# Redesigning a Three-Helix Minibinder on a Greasy, Charge-Ringed Helix

The target is the accessory Sec system S-layer assembly protein from Bacillaceae, and the binder is a minibinder of 71 residues. The site poses a mixed chemical problem. Its center is hydrophobic and aromatic, built from the target's Phe4, Leu15, Tyr59, Val60, Phe63 and Leu64. Around that center lie charges of both signs: Lys9, Lys55 and Arg62 are positive, while Glu42, Glu44, Glu56 and Glu67 are negative. A binder must bury greasy surface in the middle and match charges at the rim.

Every structure and every binding effect described here was computed; none was measured.

Target sequence: MFSFFKKKKSDSDNLKNDGRESAVASSELTDSATAESAEEVETELSLHPASNVPKEQMYVLRFLNNELPPLKANQLSLSGIEWDEQPAGLAVSAFVRNSVDKGIKLGDVPLLLINEKNEVKARHDFNLAEVGEIPAKSSRPWTFIFPASSVNQQVELEKENWTLAFDLTSKEHKLDLADSWEEALPEEEKEKLQQIVQQLGVPGKDELNFTGLQAKLAEDGKFHVTVLIRNGYSRLINIEQLPLQVLDSQKQVIAEGQFNLGSLEIKPNTTKPWSFIFPKELVKNETPDLSSWSVQVKNN

Starting binder sequence: MTREELLKLAREFLYKLNIEAEYAPDGKFRKDDKGAFFEIMSNIHLLTEEEKDEIFDELFEIFKKFRRRRR

Computed backbone of the complex, before any changes:
Amino acid sequence: MFSFFKKKKSDSDNLKNDGRESAVASSELTDSATAESAEEVETELSLHPASNVPKEQMYVLRFLNNELPPLKANQLSLSGIEWDEQPAGLAVSAFVRNSVDKGIKLGDVPLLLINEKNEVKARHDFNLAEVGEIPAKSSRPWTFIFPASSVNQQVELEKENWTLAFDLTSKEHKLDLADSWEEALPEEEKEKLQQIVQQLGVPGKDELNFTGLQAKLAEDGKFHVTVLIRNGYSRLINIEQLPLQVLDSQKQVIAEGQFNLGSLEIKPNTTKPWSFIFPKELVKNETPDLSSWSVQVKNN
Amino acid sequence: MTREELLKLAREFLYKLNIEAEYAPDGKFRKDDKGAFFEIMSNIHLLTEEEKDEIFDELFEIFKKFRRRRR
Repeated sequence: MFSFFKKKKSDSDNLKNDGRESAVASSELTDSATAESAEEVETELSLHPASNVPKEQMYVLRFLNNELPPLKANQLSLSGIEWDEQPAGLAVSAFVRNSVDKGIKLGDVPLLLINEKNEVKARHDFNLAEVGEIPAKSSRPWTFIFPASSVNQQVELEKENWTLAFDLTSKEHKLDLADSWEEALPEEEKEKLQQIVQQLGVPGKDELNFTGLQAKLAEDGKFHVTVLIRNGYSRLINIEQLPLQVLDSQKQVIAEGQFNLGSLEIKPNTTKPWSFIFPKELVKNETPDLSSWSVQVKNN
Repeated sequence: MTREELLKLAREFLYKLNIEAEYAPDGKFRKDDKGAFFEIMSNIHLLTEEEKDEIFDELFEIFKKFRRRRR
């Protein structure tokens, strides 16, 4: 039973429930590659089939849902209704909204509860399968219980302008080894690479970056460099050619070359290590100080 | 609040809301509409089931008007 019926009167405006909306592309939470669009979509109230909501509560939920702005097409959203303290923790009610033109089932998703100052009040992993299939173009009211252990008592949560949000920053940024690397590397080396990718953290959203891992000048004069290619996009990136420079601490070029990779695929939210060998002719410093070096991609 | 007072409040609310649904440029309830709605809901126990059905059926039709953005 939603608690907003219990509030009869207050010293403040009792129009309530001023949780903010937090929307994400449906592709952030599903296997769909469908992008958001500018089309505006109204969502209809859809109660969970097993819920037994009294008629009066249903009409309040319809009123609150009618207050919601339309979504853009192909979004999933959490629109805050109310929160209340309970012995078990913090009860947070929101509309789970789906603007996709088909039903959506969600899995395990971490949620953040954020105050007006953007401080995190609570974080918890929820099994959103319990919400059930959210029909096409629908809003489903749901109550999330943040366990007391997940609640930061040092953070204040106002009655208005708080946000319940999907925590997309907790998505793993994974190591993705090409088959040849999987087959060639000892398990110890794979574990080291995984630790390095974890330590580097998540790259910025919609960022592709290139991080130098190892560099070696071979006895034959060739310069070997291993680069971590880090895809922060939520989509596959395809690299055909790569103009690569290796720089010393003074930003002087150690080696430089254009590499034709054909169609090197970098999966979404992954880091792929890749090796580059500069022929001796492309090595500009035959006695490099490799204690401080970097890589850079140049479009020539 | 008496039952008769609540019925008058509900009638006035629905009348005002119908006018707003025809002429509101943004298709949204006003702040004072929200206040009136929750005052009605706080006292809804004073009404019979038939009276509730009549009020909410009319309100639901008004919601449809508010939801139509370009029409």

In the starting design, binder helix 2 laid Phe37, Phe38 and Met41 against the target's hydrophobic center, and Lys34 paired with Glu67. Helix 3 added Phe56, Phe60 and Phe63, together with charged Glu49, Lys52, Asp53 and Arg67. Phe29 reached the target from the loop before helix 2.

## Methionine in place of Phe29, glutamine in place of Met41

This variant changed a loop residue and a helix 2 residue together, and the pair was expected to hurt binding. Phe29 had touched the target's Phe63, Asn66 and Glu67; Met29 kept only Phe63. Met41 had packed against Phe5, Glu56 and Val60. Gln41 kept Val60 and hydrogen-bonded to the backbone of Glu56. The binder also shifted in its pose, so the loss cannot be assigned to either change. The starting design remained the best design so far.

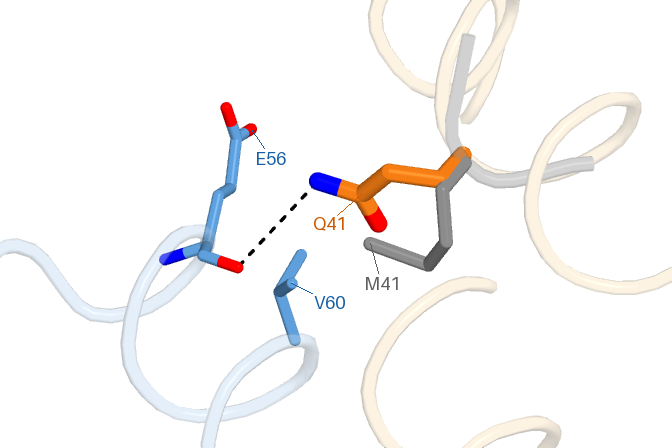
Close-up of glutamine in place of Met41 near the target's Glu56 and Val60, with the old side chain gray, the new one orange and the target's residues blue, and the old binder laid onto the new pose. Here and below, any dashes link polar atoms that lie close in one sampled model; the discussion ignores those that don't recur across predictions.

## Proline in place of Ser42, tyrosine in place of Phe56

One change fell in helix 2 and the other in helix 3. Together they were expected to reduce affinity severely, and the model gave no trustworthy placement of the binder. Ser42 had made only slight contact with the target's Lys8, whereas Phe56 had packed on Tyr59. Proline fits poorly inside a helix, which may have contributed, but the pairing leaves the cause open. Neither change was kept.

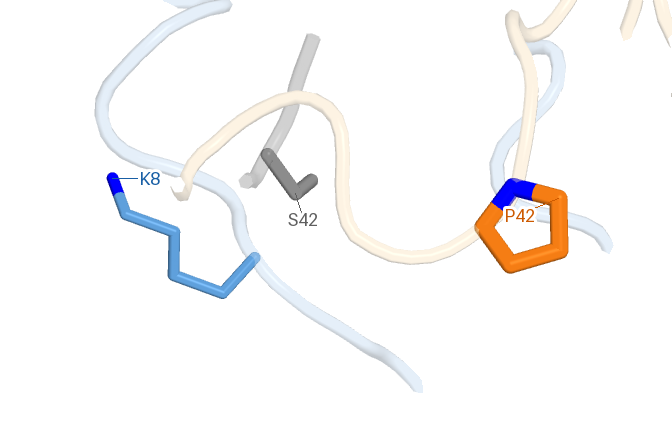
Close-up of proline in place of Ser42 near the target's Lys8, with the variant laid onto the earlier design's pose.

## Tyrosine in place of Phe37, methionine in place of Arg69

Here a buried helix 2 aromatic and a helix 3 arginine were changed at once. The variant was expected to hurt binding badly, again without a reliable pose. Phe37 had packed on the target's Val60 and Phe63, while Arg69 had held no steady contact. Tyrosine keeps the ring but adds a polar hydroxyl, perhaps unwelcome in such greasy surroundings. The best design so far was unchanged.

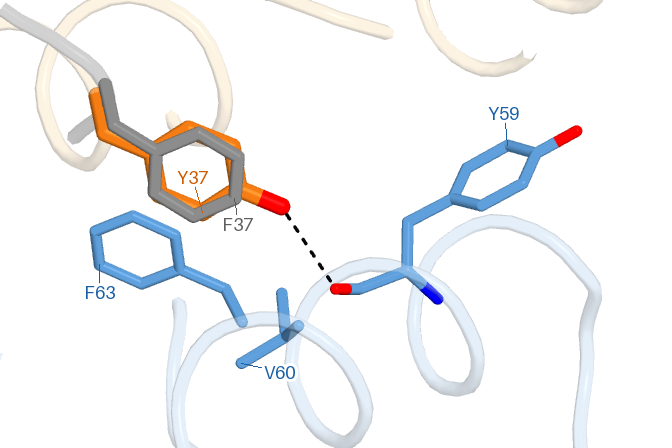
Close-up of tyrosine in place of Phe37 near the target's Tyr59, Val60 and Phe63.

## Glutamine in place of Met41, alone

This variant tested the helix 2 change by itself. It was expected to reduce affinity, so Met41 stayed. Gln41 again hydrogen-bonded to the backbone of Glu56 and packed on Val60, but it gave up Phe5. Elsewhere, binder residues Ile44 and Lys52 gained packing on Tyr59, while Phe38 lost Val60, Phe29 lost Asn66 and Phe63 lost Arg62. A plausible reading is that a polar side chain repaid too little of the hydrophobic packing that methionine had supplied.

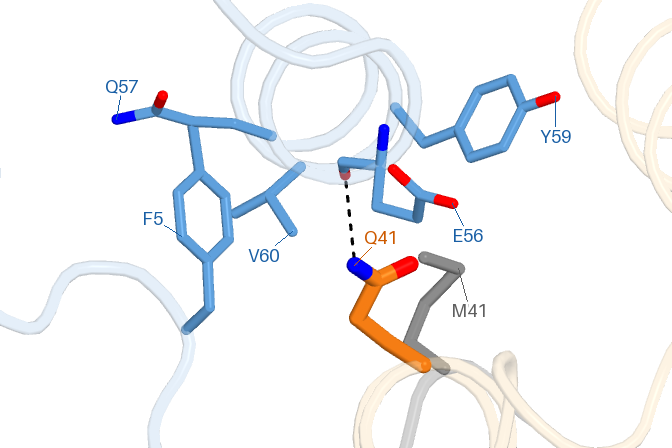
Close-up of glutamine in place of Met41 near the target's Phe5, Glu56, Gln57, Tyr59 and Val60.

## Histidine in place of Lys34, leucine in place of Phe37

Both changes lay in helix 2. They were expected to hurt binding severely, and no dependable pose emerged. Lys34 had packed on the target's Phe63 and formed a salt bridge with Glu67; Phe37 had packed on Val60 and Phe63. Histidine is a less dependable positive charge than lysine, and leucine has no aromatic ring, so either could have weakened the site. The variant does not separate them, and neither was carried forward.

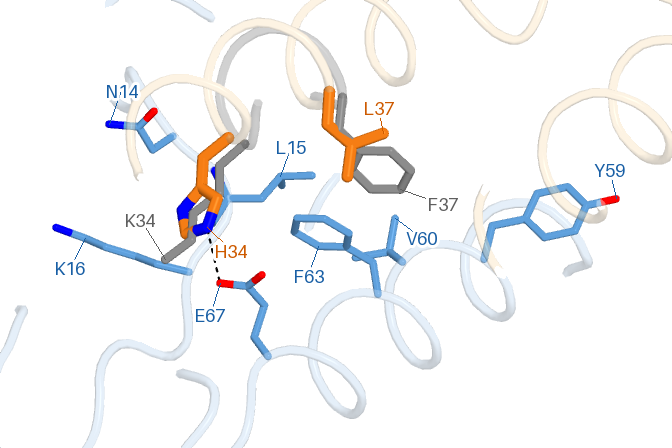
Close-up of histidine in place of Lys34 and leucine in place of Phe37, with target residues including Leu15, Val60, Phe63 and Glu67.

## Tyrosine in place of Phe56, glutamate in place of Arg69

With both changes in helix 3, this variant was expected to reduce affinity, though it kept a modelled pose. Tyr56 packed on the target's Lys55, Glu56 and Tyr59, a broader set than Phe56 had touched, and its backbone hydrogen-bonded to Tyr59. Position 69 had no steady contact before or after. Glu49, however, lost its salt bridge with Lys55, and Met41 lost Phe5. Those losses may have outweighed the gains. The best design so far still had Phe56 and Arg69.

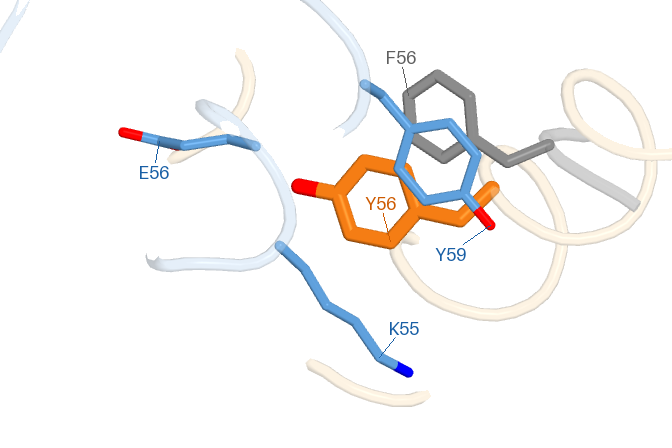
Close-up of tyrosine in place of Phe56 near the target's Lys55, Glu56 and Tyr59.

## Glutamate in place of Phe60

This single change in helix 3 was expected to leave affinity about where it was, and it was not adopted. Phe60 had packed on the target's Arg62. Glu60 formed a salt bridge with that arginine, and also packed on and hydrogen-bonded to Tyr59. Meanwhile, Glu49 lost its salt bridge with Lys55 and Phe29 lost its packing on Glu67. The new charge pairing was probably offset by what was lost elsewhere.

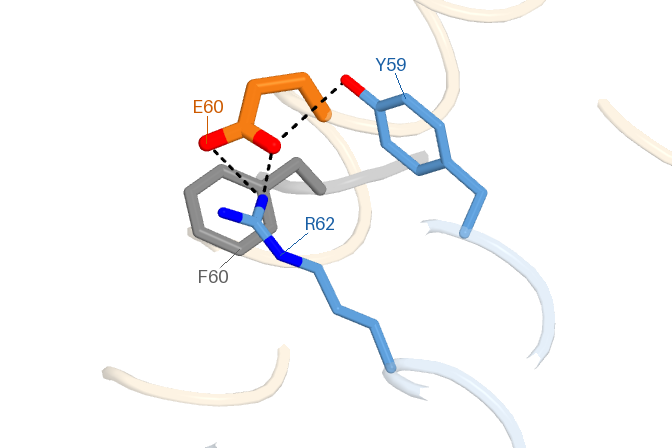
Close-up of glutamate in place of Phe60 near the target's Tyr59 and Arg62.

## Asparagine in place of Asp33

This change near the start of helix 2 was expected to help, and Asn33 was carried forward in a new best design. Asp33 had made no steady contact with the target, and Asn33 merely grazed Phe63. Elsewhere, Asp53 gained a hydrogen bond to Tyr59, while the binder's Phe29 lost Asn66 and its Phe63 lost Arg62. These contacts do not clearly explain the improvement.

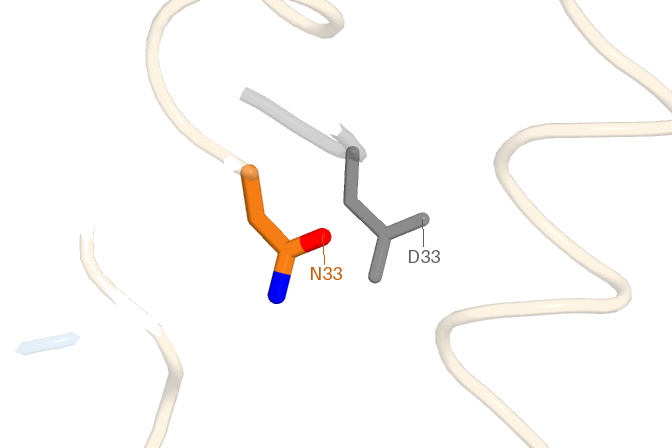
Close-up of asparagine in place of Asp33, where no target residue is close enough to be drawn.

## Glutamine in place of Phe29, methionine in place of Asp53, isoleucine in place of Arg67

This variant, built on the Asn33 design, was expected to hurt binding badly. Gln29 and Met53 kept only marginal contacts. Asp53 had formed a salt bridge with the target's Lys55 and a hydrogen bond to Tyr59. Arg67 had bridged Glu42 and Glu44 and hydrogen-bonded to Asn66 and the backbone of Thr43; Ile67 held nothing steady. Removing charged partners from a charged rim probably mattered, although three changes came together. All three were dropped.

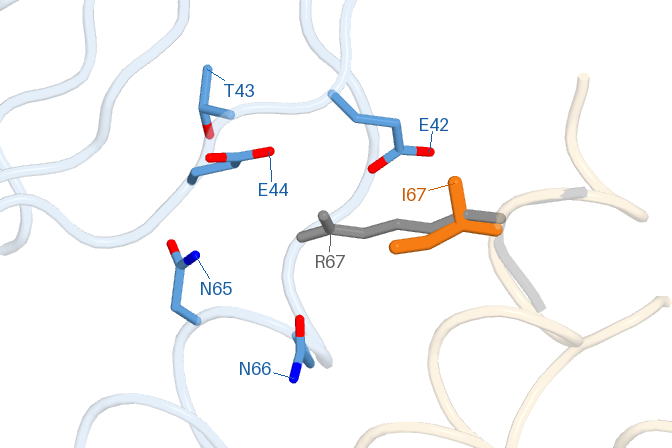
Close-up of isoleucine in place of Arg67 near the target's Glu42, Thr43, Glu44, Asn65 and Asn66.

## Asparagine in place of Lys34, tyrosine in place of Ser42, histidine in place of Phe56

Two helix 2 changes and one in helix 3 made up this variant, which was expected to reduce affinity severely. Lys34 had packed on the target's Leu15 and Leu64 and bridged Glu67; Asn34 packed on Phe63 and only hydrogen-bonded to Glu67. Ser42 had hydrogen-bonded to the backbone of Lys9, but Tyr42 made just slight contact with Phe5 and Lys7. His56 still packed on Tyr59, and reached Arg62. Losing lysine's charge opposite Glu67 is one likely contributor. The best design so far stood.

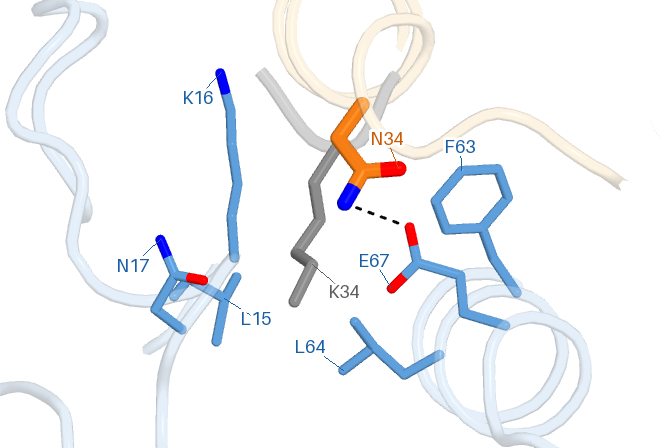
Close-up of asparagine in place of Lys34, with target residues including Leu15, Phe63, Leu64 and Glu67.

## Histidine in place of Arg30, arginine in place of Glu61, glutamine in place of Phe63

This variant combined a loop change with two in helix 3. It was expected to enhance affinity, and all three changes joined Asn33 in the new best design. Positions 30 and 61 had no steady contact before or after. The binder's Phe63 had packed on the target's Phe63 and Asn66. Gln63 kept both and hydrogen-bonded to Asn66, Glu67 and the backbone of Phe63. Its polar side chain suits that edge, but the benefit cannot be divided among the three.

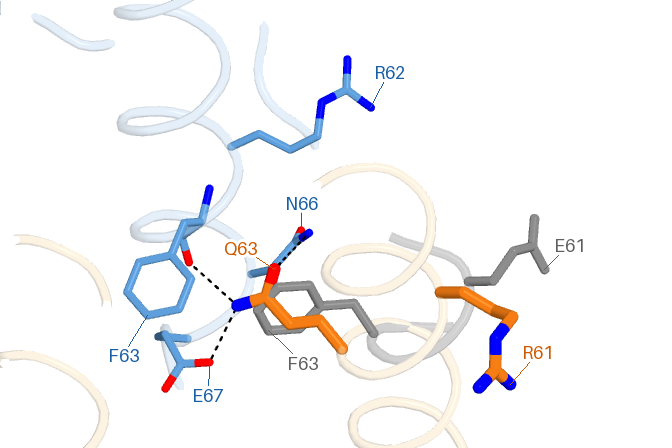
Close-up of glutamine in place of Phe63 and arginine in place of Glu61 near the target's Arg62, Phe63, Asn66 and Glu67.

## Glutamine in place of Met41, on the new background

The same helix 2 change, now made on the improved design, was expected to hurt. Met41 had packed on the target's Glu56, Tyr59 and Val60. Gln41 kept Val60 and hydrogen-bonded to the backbone of Glu56, but lost Tyr59. Asp53 regained its hydrogen bond to Tyr59, evidently not enough to compensate. The likeliest reason is again lost hydrophobic packing, and Met41 stayed.

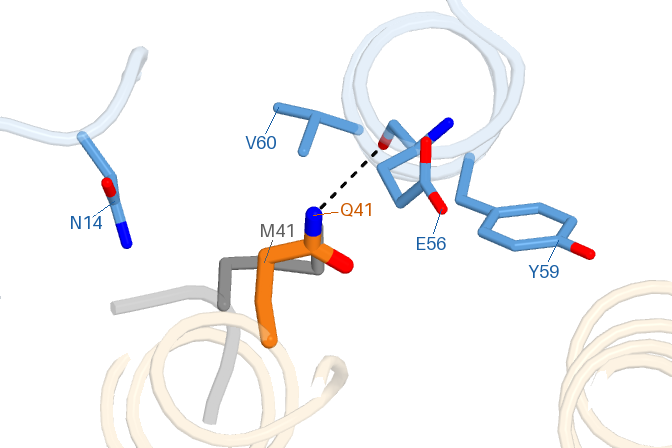
Close-up of glutamine in place of Met41 near the target's Asn14, Glu56, Tyr59 and Val60.

## Leucine in place of Ser42, aspartate in place of Lys64

One change was in helix 2, the other in helix 3. Together they were expected to help, and both were carried forward. Neither original residue had held a steady contact in the best design so far. Leu42 packed on the target's Lys9, and Asp64 formed a salt bridge with Arg62. Opposite charges make the second contact easy to understand, but the two contributions were not separated.

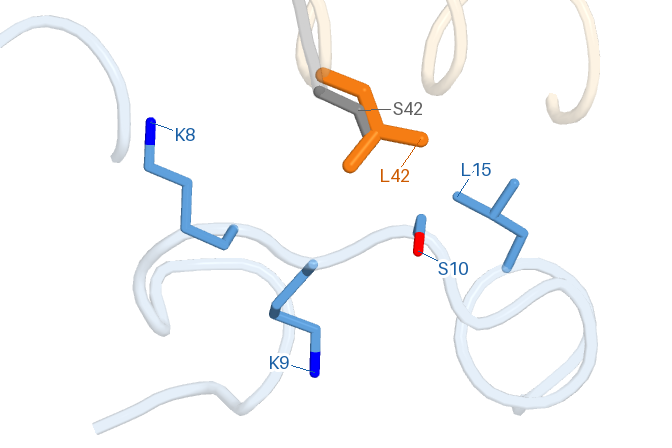
Close-up of leucine in place of Ser42 near the target's Lys8, Lys9, Ser10 and Leu15.

## Valine in place of Ile44

This slight trimming of a helix 2 side chain was expected to make little difference, and Ile44 was retained. Ile44 had packed on the target's Glu56 and Tyr59; Val44 kept only Glu56. Phe13 also lost its packing on Phe63, and Asp64 came near the like-charged Glu44. Valine's smaller size may account for the lost Tyr59 contact, but the overall prediction barely moved.

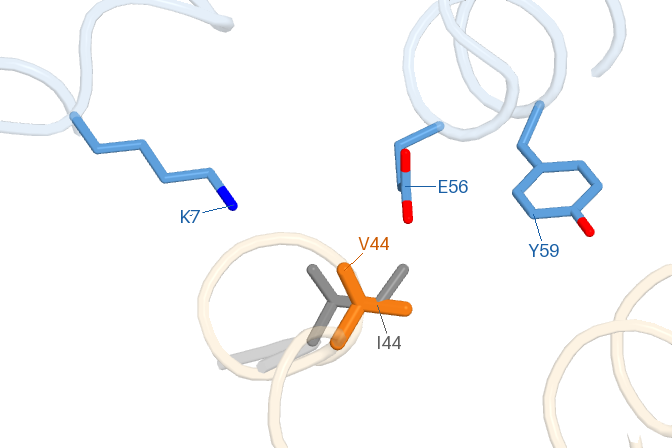
Close-up of valine in place of Ile44 near the target's Lys7, Glu56 and Tyr59.

## Tryptophan in place of Phe38, valine in place of Phe60

This variant enlarged a helix 2 aromatic and shrank a helix 3 one. It was expected to hurt binding severely. Phe38 had packed on the target's Phe4, Leu15, Val60 and Leu64; Trp38 kept Phe4 and Leu15, added Ser12 and lost the other two. Val60 of the binder kept Arg62 but lost Tyr59 and Phe63. Poorer filling of the hydrophobic center is a reasonable inference, with the blame unassigned. Neither change was kept.

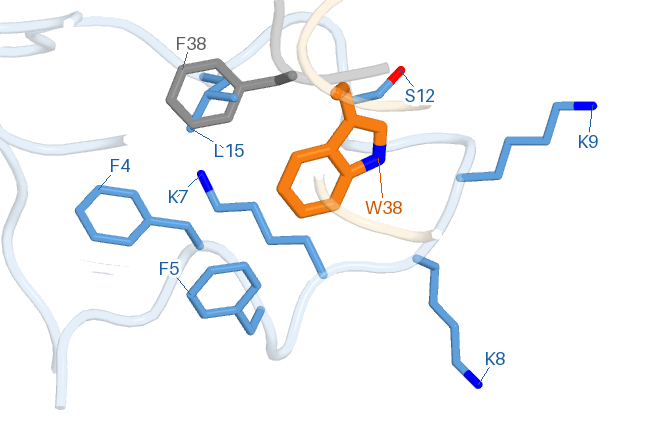
Close-up of tryptophan in place of Phe38, with target residues including Phe4, Phe5, Ser12 and Leu15.

## The final design

The overall best was therefore the design carrying His30, Asn33, Leu42, Arg61, Gln63 and Asp64. Its affinity was predicted to be far better than the starting design's, with a confidently modelled interface.

Final binder sequence: MTREELLKLAREFLYKLNIEAEYAPDGKFHKDNKGAFFEIMLNIHLLTEEEKDEIFDELFRIQDKFRRRRR

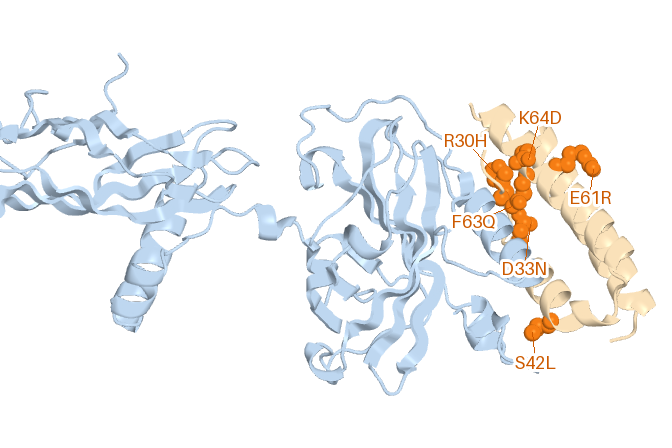
The whole final complex, with the target pale blue, the binder pale orange and the side chains that differ from the start shown as orange spheres.

## What this target wants from a binder

The predictions favor a hydrophobic helix 2 facing the target's Leu15, Val60, Phe63 and Leu64. Position 41 gave the clearest lesson: methionine was preferred to glutamine in every comparison, including two where it was the only change. Phenylalanine is the favored choice at 37 and 38, though its replacements there were always tested in company. Position 44 tolerated either isoleucine or valine.

On helix 3, phenylalanine at 56 is favored against Tyr59, with the same caution about combined changes. Position 60 is more permissive, since glutamate, tested alone, performed about as well as phenylalanine.

At the rim, the predictions favor charges that oppose the target's: lysine at 34 toward Glu67 or Asp18, aspartate at 53 toward Lys55, and arginine at 67 toward Glu42 and Glu44. Their replacements fared badly, but never alone. Aspartate at 64 toward Arg62 and leucine at 42 against Lys9 arrived together in an improved design, as did glutamine at 63 with two changes that made no steady contact. Asparagine at 33 helped by itself, for reasons the contacts do not reveal.

What to avoid, on this evidence, is polarity at position 41, and, more tentatively, proline or tyrosine at 42 and the loss of charge at 34, 53 or 67.